Reading a Charged and Greasy Helical Face: Single-Domain Binder Edits on a Four Helix Bundle Protein

The target is a four helix bundle protein from Pseudomonadota, and the site of interest lies on its helices. The chemical problem is a mixed surface. Lys18 and Lys22 offer positive charge, Glu23 and Glu56 offer negative charge, and among them lie nonpolar or aromatic residues: Trp14, Val21, Tyr25, Leu26, Ala29, Pro51, Ala52 and Ala55. A binder here has to place opposite charges against the charged residues and still fit nonpolar side chains against the rest.

Target sequence: MTQKIRDHKDLEVWKKGKTLVKEIYLITAQFPPTEKYNLSSQMQRAAISIPANIAEGYMRASRKEYLQFLAIASGSASELETLIIIAAELGFIKPAQTIILSKTADDLRRMLFGLRQKLAQTPKPNTQNPIAA

The binder is a nanobody, a single antibody domain that makes contact mainly through three loops, CDR1, CDR2 and CDR3. Its residues are numbered sequentially along the chain shown, not by an antibody numbering scheme.

Starting binder sequence: QVQLVESGGGLVQAGGSLRLSCAASGSIGDVLVMGWYRQAPGKQRELVATITSEDKTYYADSVKGRFTISRDNAKNTVYLQMNSLKPEDTAVYYCRHVTLDGAKASDYWGQGTQVTVSS

Backbone model:
Amino acid sequence: MTQKIRDHKDLEVWKKGKTLVKEIYLITAQFPPTEKYNLSSQMQRAAISIPANIAEGYMRASRKEYLQFLAIASGSASELETLIIIAAELGFIKPAQTIILSKTADDLRRMLFGLRQKLAQTPKPNTQNPIAA
Amino acid sequence: QVQLVESGGGLVQAGGSLRLSCAASGSIGDVLVMGWYRQAPGKQRELVATITSEDKTYYADSVKGRFTISRDNAKNTVYLQMNSLKPEDTAVYYCRHVTLDGAKASDYWGQGTQVTVSS
């Protein structure tokens, strides 16, 4: 059976990762200027790493490599959630925004976990692994 | 090569207005975030305003109520309408596009445009 080639842009987890990147850039813009080189930069890098690693893994031919990149994306989501908590404790993010951002990062980790479980147990397709999360 | 090209800078009297534009010279993939930064002589570059592809915005406190960031969805162009200009707004203004194309994240900066506000 032959399937049309699809790219990572059809993955719901990748789309949600992109949305989180935008939200992190907005929220870190509010930080004091002295934090743009440290905490803001770390949060932005962690946020970008999520959809970037999802896309990288999707492009790999090997299921094992795909799973490895999804694990990296999941680790970046956990790092970002920790940095969100730190920023909130420092008073840089209001409580309501913290709840929303933390839930988004947690939802991404749950989606990545589900995708990784499904991929590990699902027989490999003949042409592609286009799993939407 | 993709380049960001700023325009609209110049000399203006205090209380005046300018509109900055920034357009990409080629295809740059999916733009996630666009922004304007400025750097006055002897100072660090600072964020002025940022806008997402969903039109959510942020403004530095020093420009709130005076500056408006906007974008043209079709052209990946970002604008900065600067009203009620003050001498303190004198700086080189840089545009920034943050993009994600597949696995490749890119951070594009323009060459800058001078804004000078005379008293």

In the starting model, the binder's Asp30 and Glu54 form salt bridges with target Lys18 and Lys22, and its Lys56 pairs with target Glu23. Leu32, Val33, Leu47, Val98, Leu100 and Ala103 supply nonpolar contacts. Each verdict on binding below is a prediction resting on a scored model of the interface; the structures are computed too, and nothing has been measured. Each trial edits the best design so far, called the parent.

The first trial makes one edit in CDR1, Asp30→Tyr. In the parent, Asp30 forms a salt bridge with target Lys18. The predicted outcome for binding is a steep decline, and the parent stays. The model finds no dependable placement for Tyr30. A likely reason is that tyrosine, being neutral, cannot replace the charge pairing with Lys18.

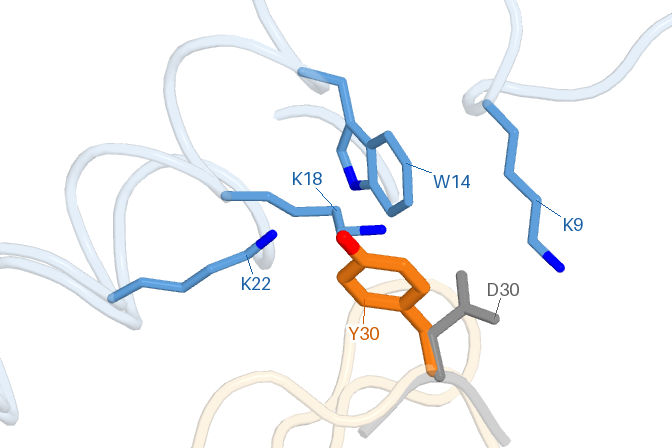
Close-up of Asp30→Tyr laid onto the earlier design's pose, with the old side chain in gray, the new one in orange and target residues Lys9, Trp14, Lys18 and Lys22 in blue. These views use one predicted model apiece and draw its polar contacts as dashes; the text follows the consensus of the predictions, so the two can differ.

The next trial joins two CDR2 edits, Glu54→Asp/Lys56→Arg. Glu54 forms a salt bridge with target Lys22; Lys56 forms one with Glu23 and also packs against Leu26. The double variant's binding is predicted to be stronger than that of the parent, so it becomes the new parent. Arg56 keeps both of the old contacts, as its positive charge would allow, while Asp54 now only grazes Lys22 and Leu32 loses its packing there. These contacts do not explain the gain, and the two edits cannot be credited separately.

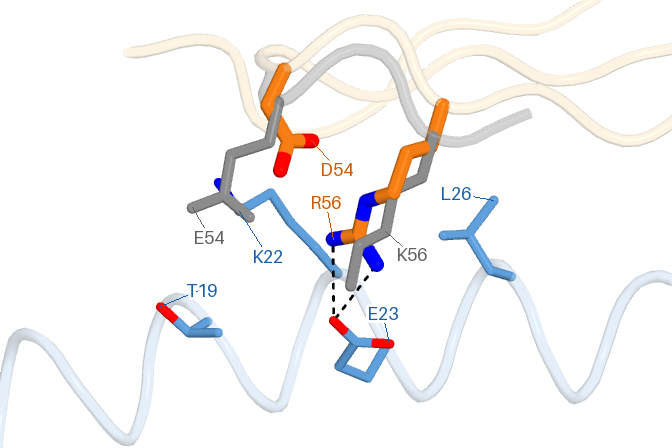
Close-up of Glu54→Asp/Lys56→Arg, with target residues Thr19, Lys22, Glu23 and Leu26.

Now to CDR3, with Val98→Ile. Val98 packs against target Tyr25. If the binder undergoes this edit, its complex with the target is predicted to form far less readily, and the parent is kept. No trustworthy pose emerges for Ile98. The edit adds only a little nonpolar bulk, so the space beside Tyr25 may be tight.

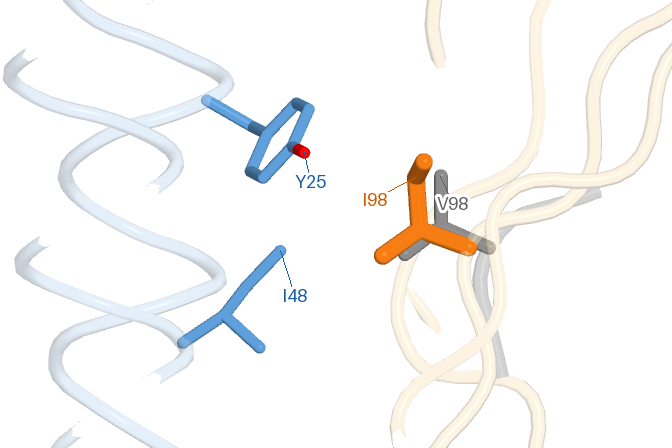
Close-up of Val98→Ile, with target residues Tyr25 and Ile48.

The same position is tried again with Val98→Gln, which sets a longer, polar side chain where valine packs on Tyr25. With this edit, the predicted association seems to deteriorate badly, and the parent stands. Again the modelled placement is unreliable. Limited room would account for both replacements, although glutamine brings unwelcome polarity as well.

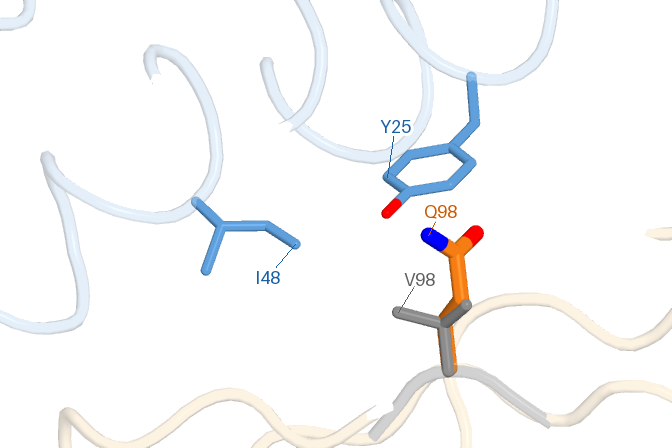
Close-up of Val98→Gln laid onto the earlier design's pose, with target residues Tyr25 and Ile48.

The following trial pairs a CDR2 edit with a CDR3 edit, Tyr58→Arg/Leu100→Phe. The side chain of Tyr58 hydrogen-bonds to the backbone of target Ala29 and packs on Ala29 and Gln30; Leu100 packs on Trp14 and Pro51. Predicted effect on affinity: strongly detrimental, so neither edit is carried forward. Neither new residue is placed with confidence, and with both changed at once the fault cannot be assigned.

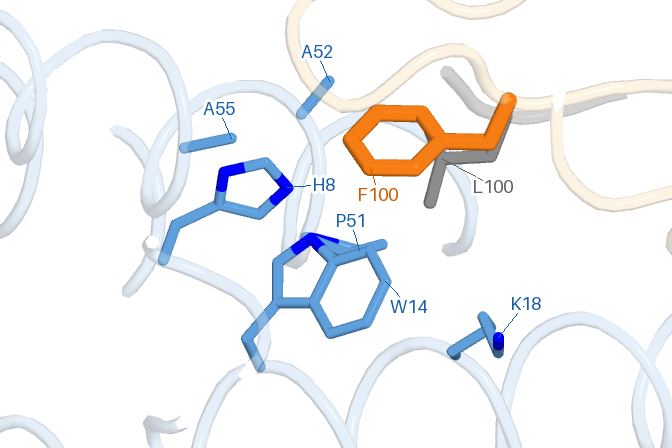
Close-up of Leu100→Phe laid onto the earlier design's pose, with target residues His8, Trp14, Lys18, Pro51, Ala52 and Ala55.

Position 56 returns with Arg56→His. Arg56 holds the salt bridge with target Glu23 and packs on Leu26. The predicted outcome for binding is a large decline, and the parent keeps its arginine. His56 has no reliable modelled position. Histidine is shorter and mostly neutral near neutral pH, so it is probably a poorer partner for Glu23.

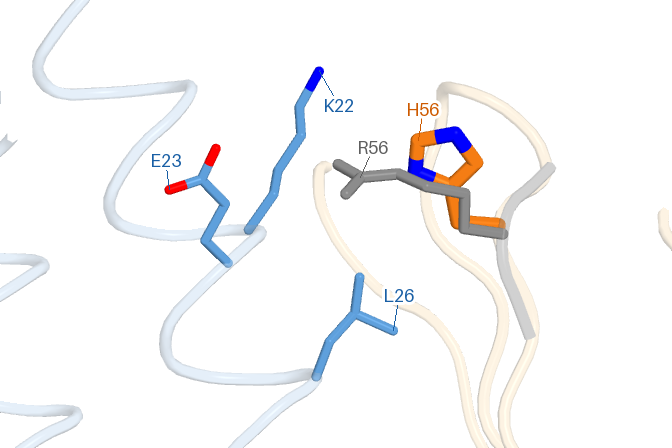
Close-up of Arg56→His, with target residues Lys22, Glu23 and Leu26.

Next come edits in CDR1 and CDR3, Leu32→Gln/Gly102→Ser. Leu32 packs on target Lys18 and Val21, while Gly102 lies lightly against His8 and Ala55. The pair's binding is predicted to be much weaker than that of the parent, which remains. The model settles neither residue. Glutamine is a polar substitute for a packing leucine, but the serine could equally be responsible.

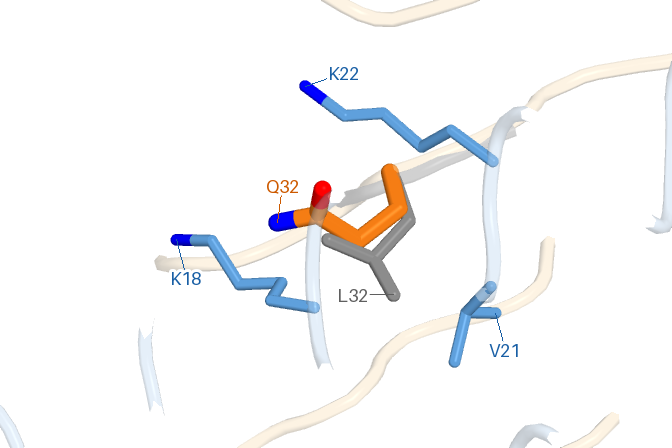
Close-up of Leu32→Gln laid onto the earlier design's pose, with target residues Lys18, Val21 and Lys22.

Two CDR3 edits follow, Leu100→Lys/Gly102→Val. Leu100 packs on target Trp14 and Pro51; Gly102 makes slight contact with His8 and Ala55. With both edits, the complex is expected to form far less readily, and the parent is unchanged. No firm pose is found for either residue. A charged lysine suits a nonpolar contact poorly, but valine also adds bulk at the glycine, and the trial does not separate the two.

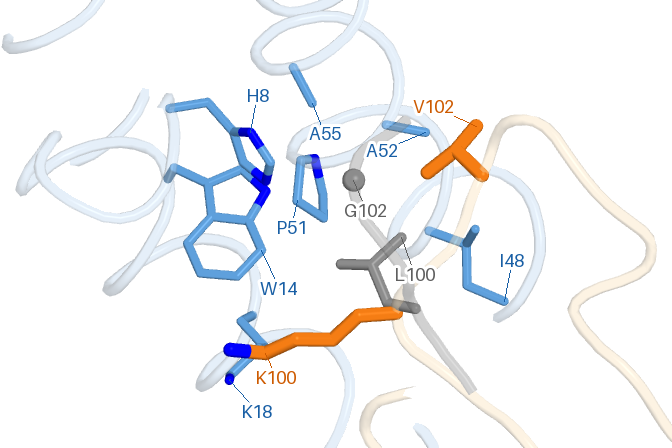
Close-up of Leu100→Lys/Gly102→Val laid onto the earlier design's pose, with target residues His8, Trp14, Lys18, Ile48, Pro51, Ala52 and Ala55.

Gly102→Ser is then tried by itself, with the glycine still resting lightly near target His8 and Ala55. With this edit, the predicted association seems to deteriorate sharply, and glycine stays. Ser102 has no dependable placement. So serine alone is enough to spoil the prediction, which leaves the earlier Leu32→Gln unjudged; perhaps even a small side chain is too much here.

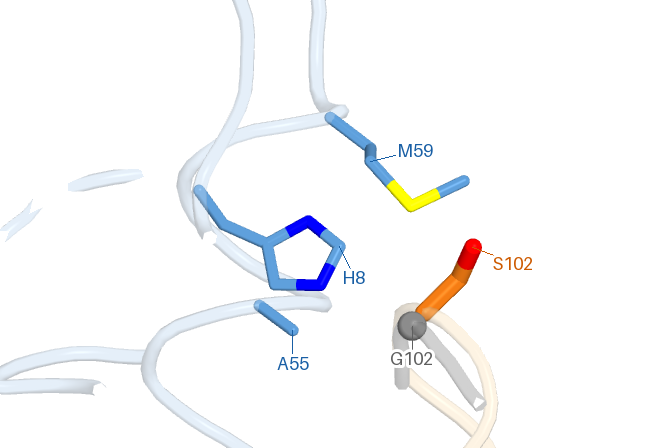
Close-up of Gly102→Ser, with target residues His8, Ala55 and Met59.

The edit Thr57→Lys, in CDR2, concerns a residue that only brushes target Leu26. Predicted effect on affinity: essentially none, so the parent is retained. Lys57 finds no lasting contact with the target, though the binder's Asp30 gains a salt bridge with target Lys9. The position probably lies too far out of the interface for its charge to matter much.

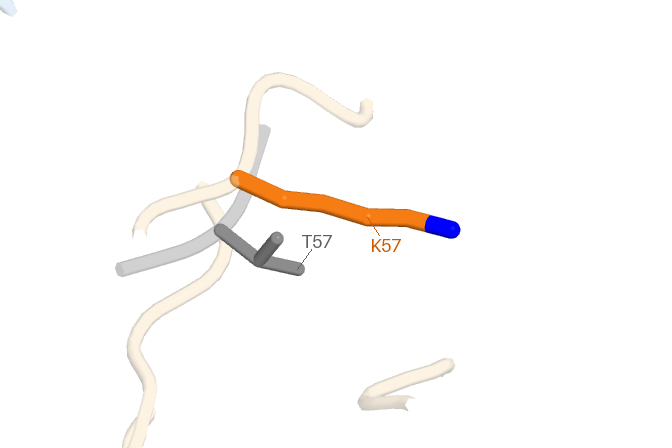
Close-up of Thr57→Lys, where no target residue is close enough to be drawn.

One step along, the edit is Tyr58→Ala. Tyr58 has its side-chain hydrogen bond to the backbone of target Ala29 and packs on Ala29 and Gln30. The predicted outcome for binding is an improvement, and the alanine is carried forward. Ala58 touches Leu26, Ala29 and Gln30 only faintly, and the salt bridge between the binder's Asp30 and target Lys18 disappears from the model. Counting contacts would suggest the opposite result, so the gain is left unexplained.

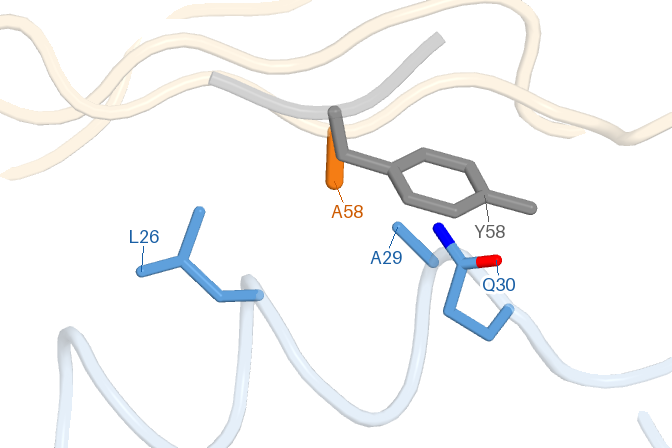
Close-up of Tyr58→Ala, with target residues Leu26, Ala29 and Gln30.

The new parent receives Tyr59→Arg/Leu100→Tyr. Tyr59, in CDR2, hydrogen-bonds through its own backbone to target Gln30; Leu100, in CDR3, now packs on Lys18, Pro51 and Ala52. The double variant is predicted to bind much more weakly than the parent, which is kept. Neither residue settles into a convincing pose, and the loss cannot be divided between them.

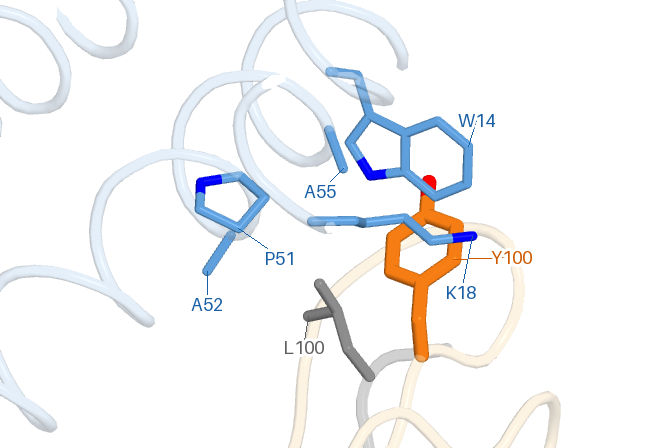
Close-up of Leu100→Tyr, with target residues Lys18, Trp14, Pro51, Ala52 and Ala55.

Arg56→Ile tests the pairing with target Glu23 from another side, since Arg56 also packs on Leu26. If the binder undergoes this edit, the complex is predicted to form far less readily, and arginine remains. Ile56 still packs on Leu26, and Leu100 gains packing on Trp14, but the salt bridge is gone. The likely reason is that lost charge pairing, which fits the histidine result too.

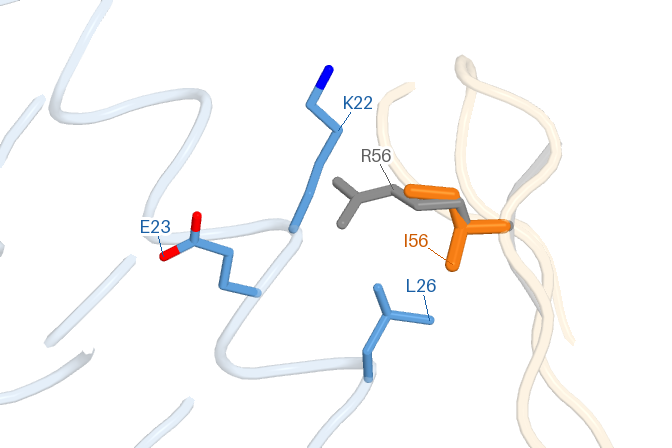
Close-up of Arg56→Ile, with target residues Lys22, Glu23 and Leu26.

Back in CDR1, the edit is Leu32→Phe. Leu32 packs on target Lys18, Val21 and Lys22. With phenylalanine, the predicted association seems to deteriorate greatly, and the parent holds. Phe32 is not placed reliably. Both residues are nonpolar, so the larger aromatic ring may simply fit badly.

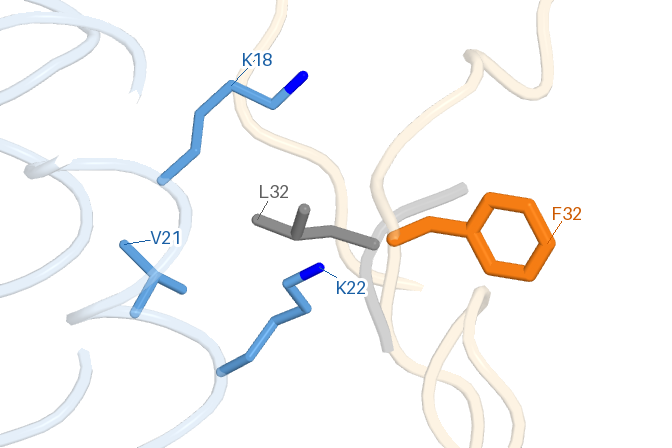
Close-up of Leu32→Phe laid onto the earlier design's pose, with target residues Lys18, Val21 and Lys22.

At the CDR3 glycine, the edit is Gly102→Ile. Gly102 lies lightly against target Trp14, Pro51 and Ala55. Predicted effect on affinity: detrimental, plainly though not drastically, so the parent stays. Ile102 packs on Met59, the binder's Thr50 packs on Leu26 and its Arg96 hydrogen-bonds to Tyr25. Against that, Ala103 loses its packing on Ala55 and Glu56, and Arg56 comes near the like-charged Lys22. The added bulk probably disturbs the neighboring contacts.

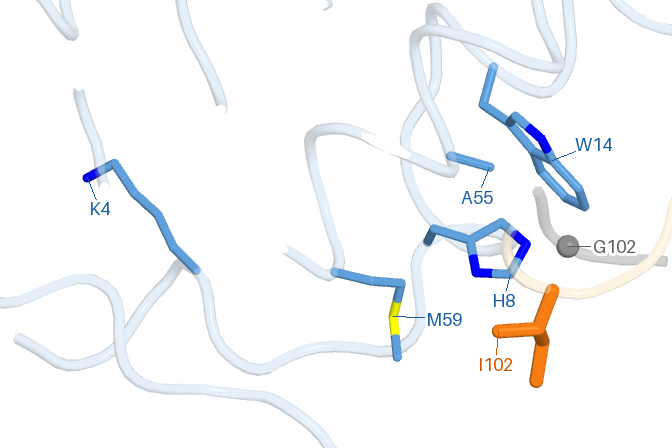
Close-up of Gly102→Ile, with target residues Lys4, His8, Trp14, Ala55 and Met59.

The neighboring edit is Ala103→Leu. Ala103 packs on target Ala55 and Glu56. The predicted outcome for binding is a severe decline, and alanine is kept. Leu103 packs on Met59 instead. Elsewhere the binder's Gln44 packs on target Tyr37, Thr50 on Leu26, and Arg96 hydrogen-bonds to Tyr25. The larger side chain seems not to fit where alanine did, and the new contacts do not make up for it.

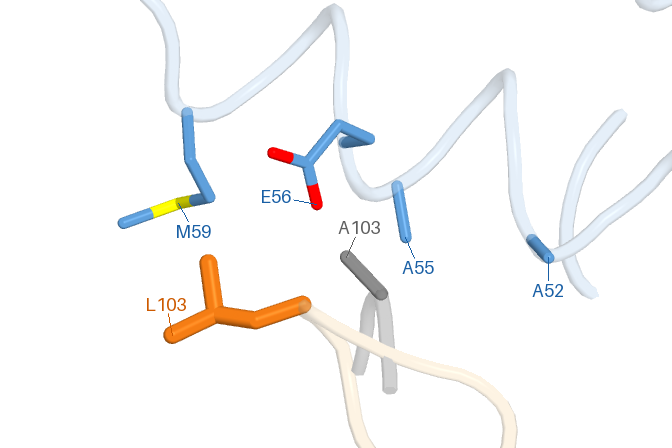
Close-up of Ala103→Leu, with target residues Ala52, Ala55, Glu56 and Met59.

In CDR2, the edit is Thr50→Leu. Thr50 only skims target Tyr25, Leu26 and Ala29. The variant's binding is predicted to be stronger than that of the parent, and it becomes the new parent. Leu50 packs on Ala29, and the salt bridge between the binder's Asp30 and target Lys18 is back. A nonpolar side chain probably suits this nonpolar spot better than threonine.

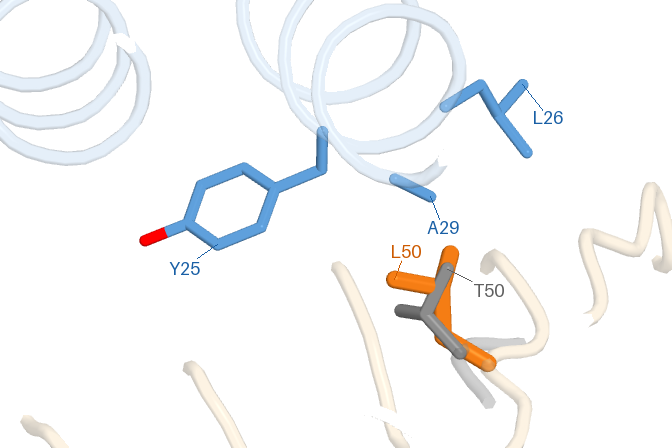
Close-up of Thr50→Leu, with target residues Tyr25, Leu26 and Ala29.

This is the best design overall, predicted to be far better than the start. It carries Thr50→Leu, Glu54→Asp, Lys56→Arg and Tyr58→Ala.

Final binder sequence: QVQLVESGGGLVQAGGSLRLSCAASGSIGDVLVMGWYRQAPGKQRELVALITSDDRTAYADSVKGRFTISRDNAKNTVYLQMNSLKPEDTAVYYCRHVTLDGAKASDYWGQGTQVTVSS

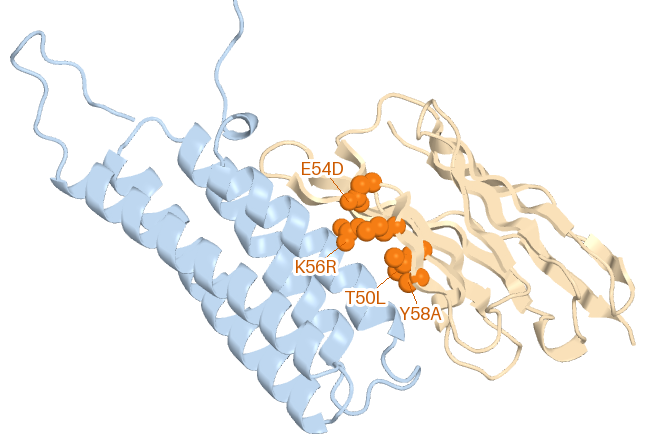
The whole final complex, with the target in pale blue, the binder in pale orange and the side chains that differ from the start as orange spheres.

What does this target want from a binder? The predictions favor a positive, arginine-like side chain at position 56, facing Glu23 and lying along Leu26; histidine and isoleucine both fail there. They favor a negative charge at position 30 opposite Lys18, with some doubt, since that bridge vanishes from one improved model. Aspartate at 54 pairs with Lys22 in the final model, but it arrived together with Arg56, so its own worth is unknown.

Between the charges, the predictions favor compact nonpolar side chains: leucine at 50 against Ala29, leucine at 32 against Val21, and valine at 98 against Tyr25. Phenylalanine at 32 and longer side chains at 98 are best avoided. Leu100 packs on Trp14, Pro51 and Ala52, and every replacement tried there fails, but always beside a second edit, so keeping leucine is a cautious choice and not a proven need. At 102 glycine is favored, as serine and isoleucine each do harm alone, and at 103 alanine is favored over leucine.

Alanine at 58 is preferred to tyrosine even though it touches less, a reminder that more contacts need not mean a better prediction. Position 57 tolerates lysine without benefit, so effort is better spent elsewhere.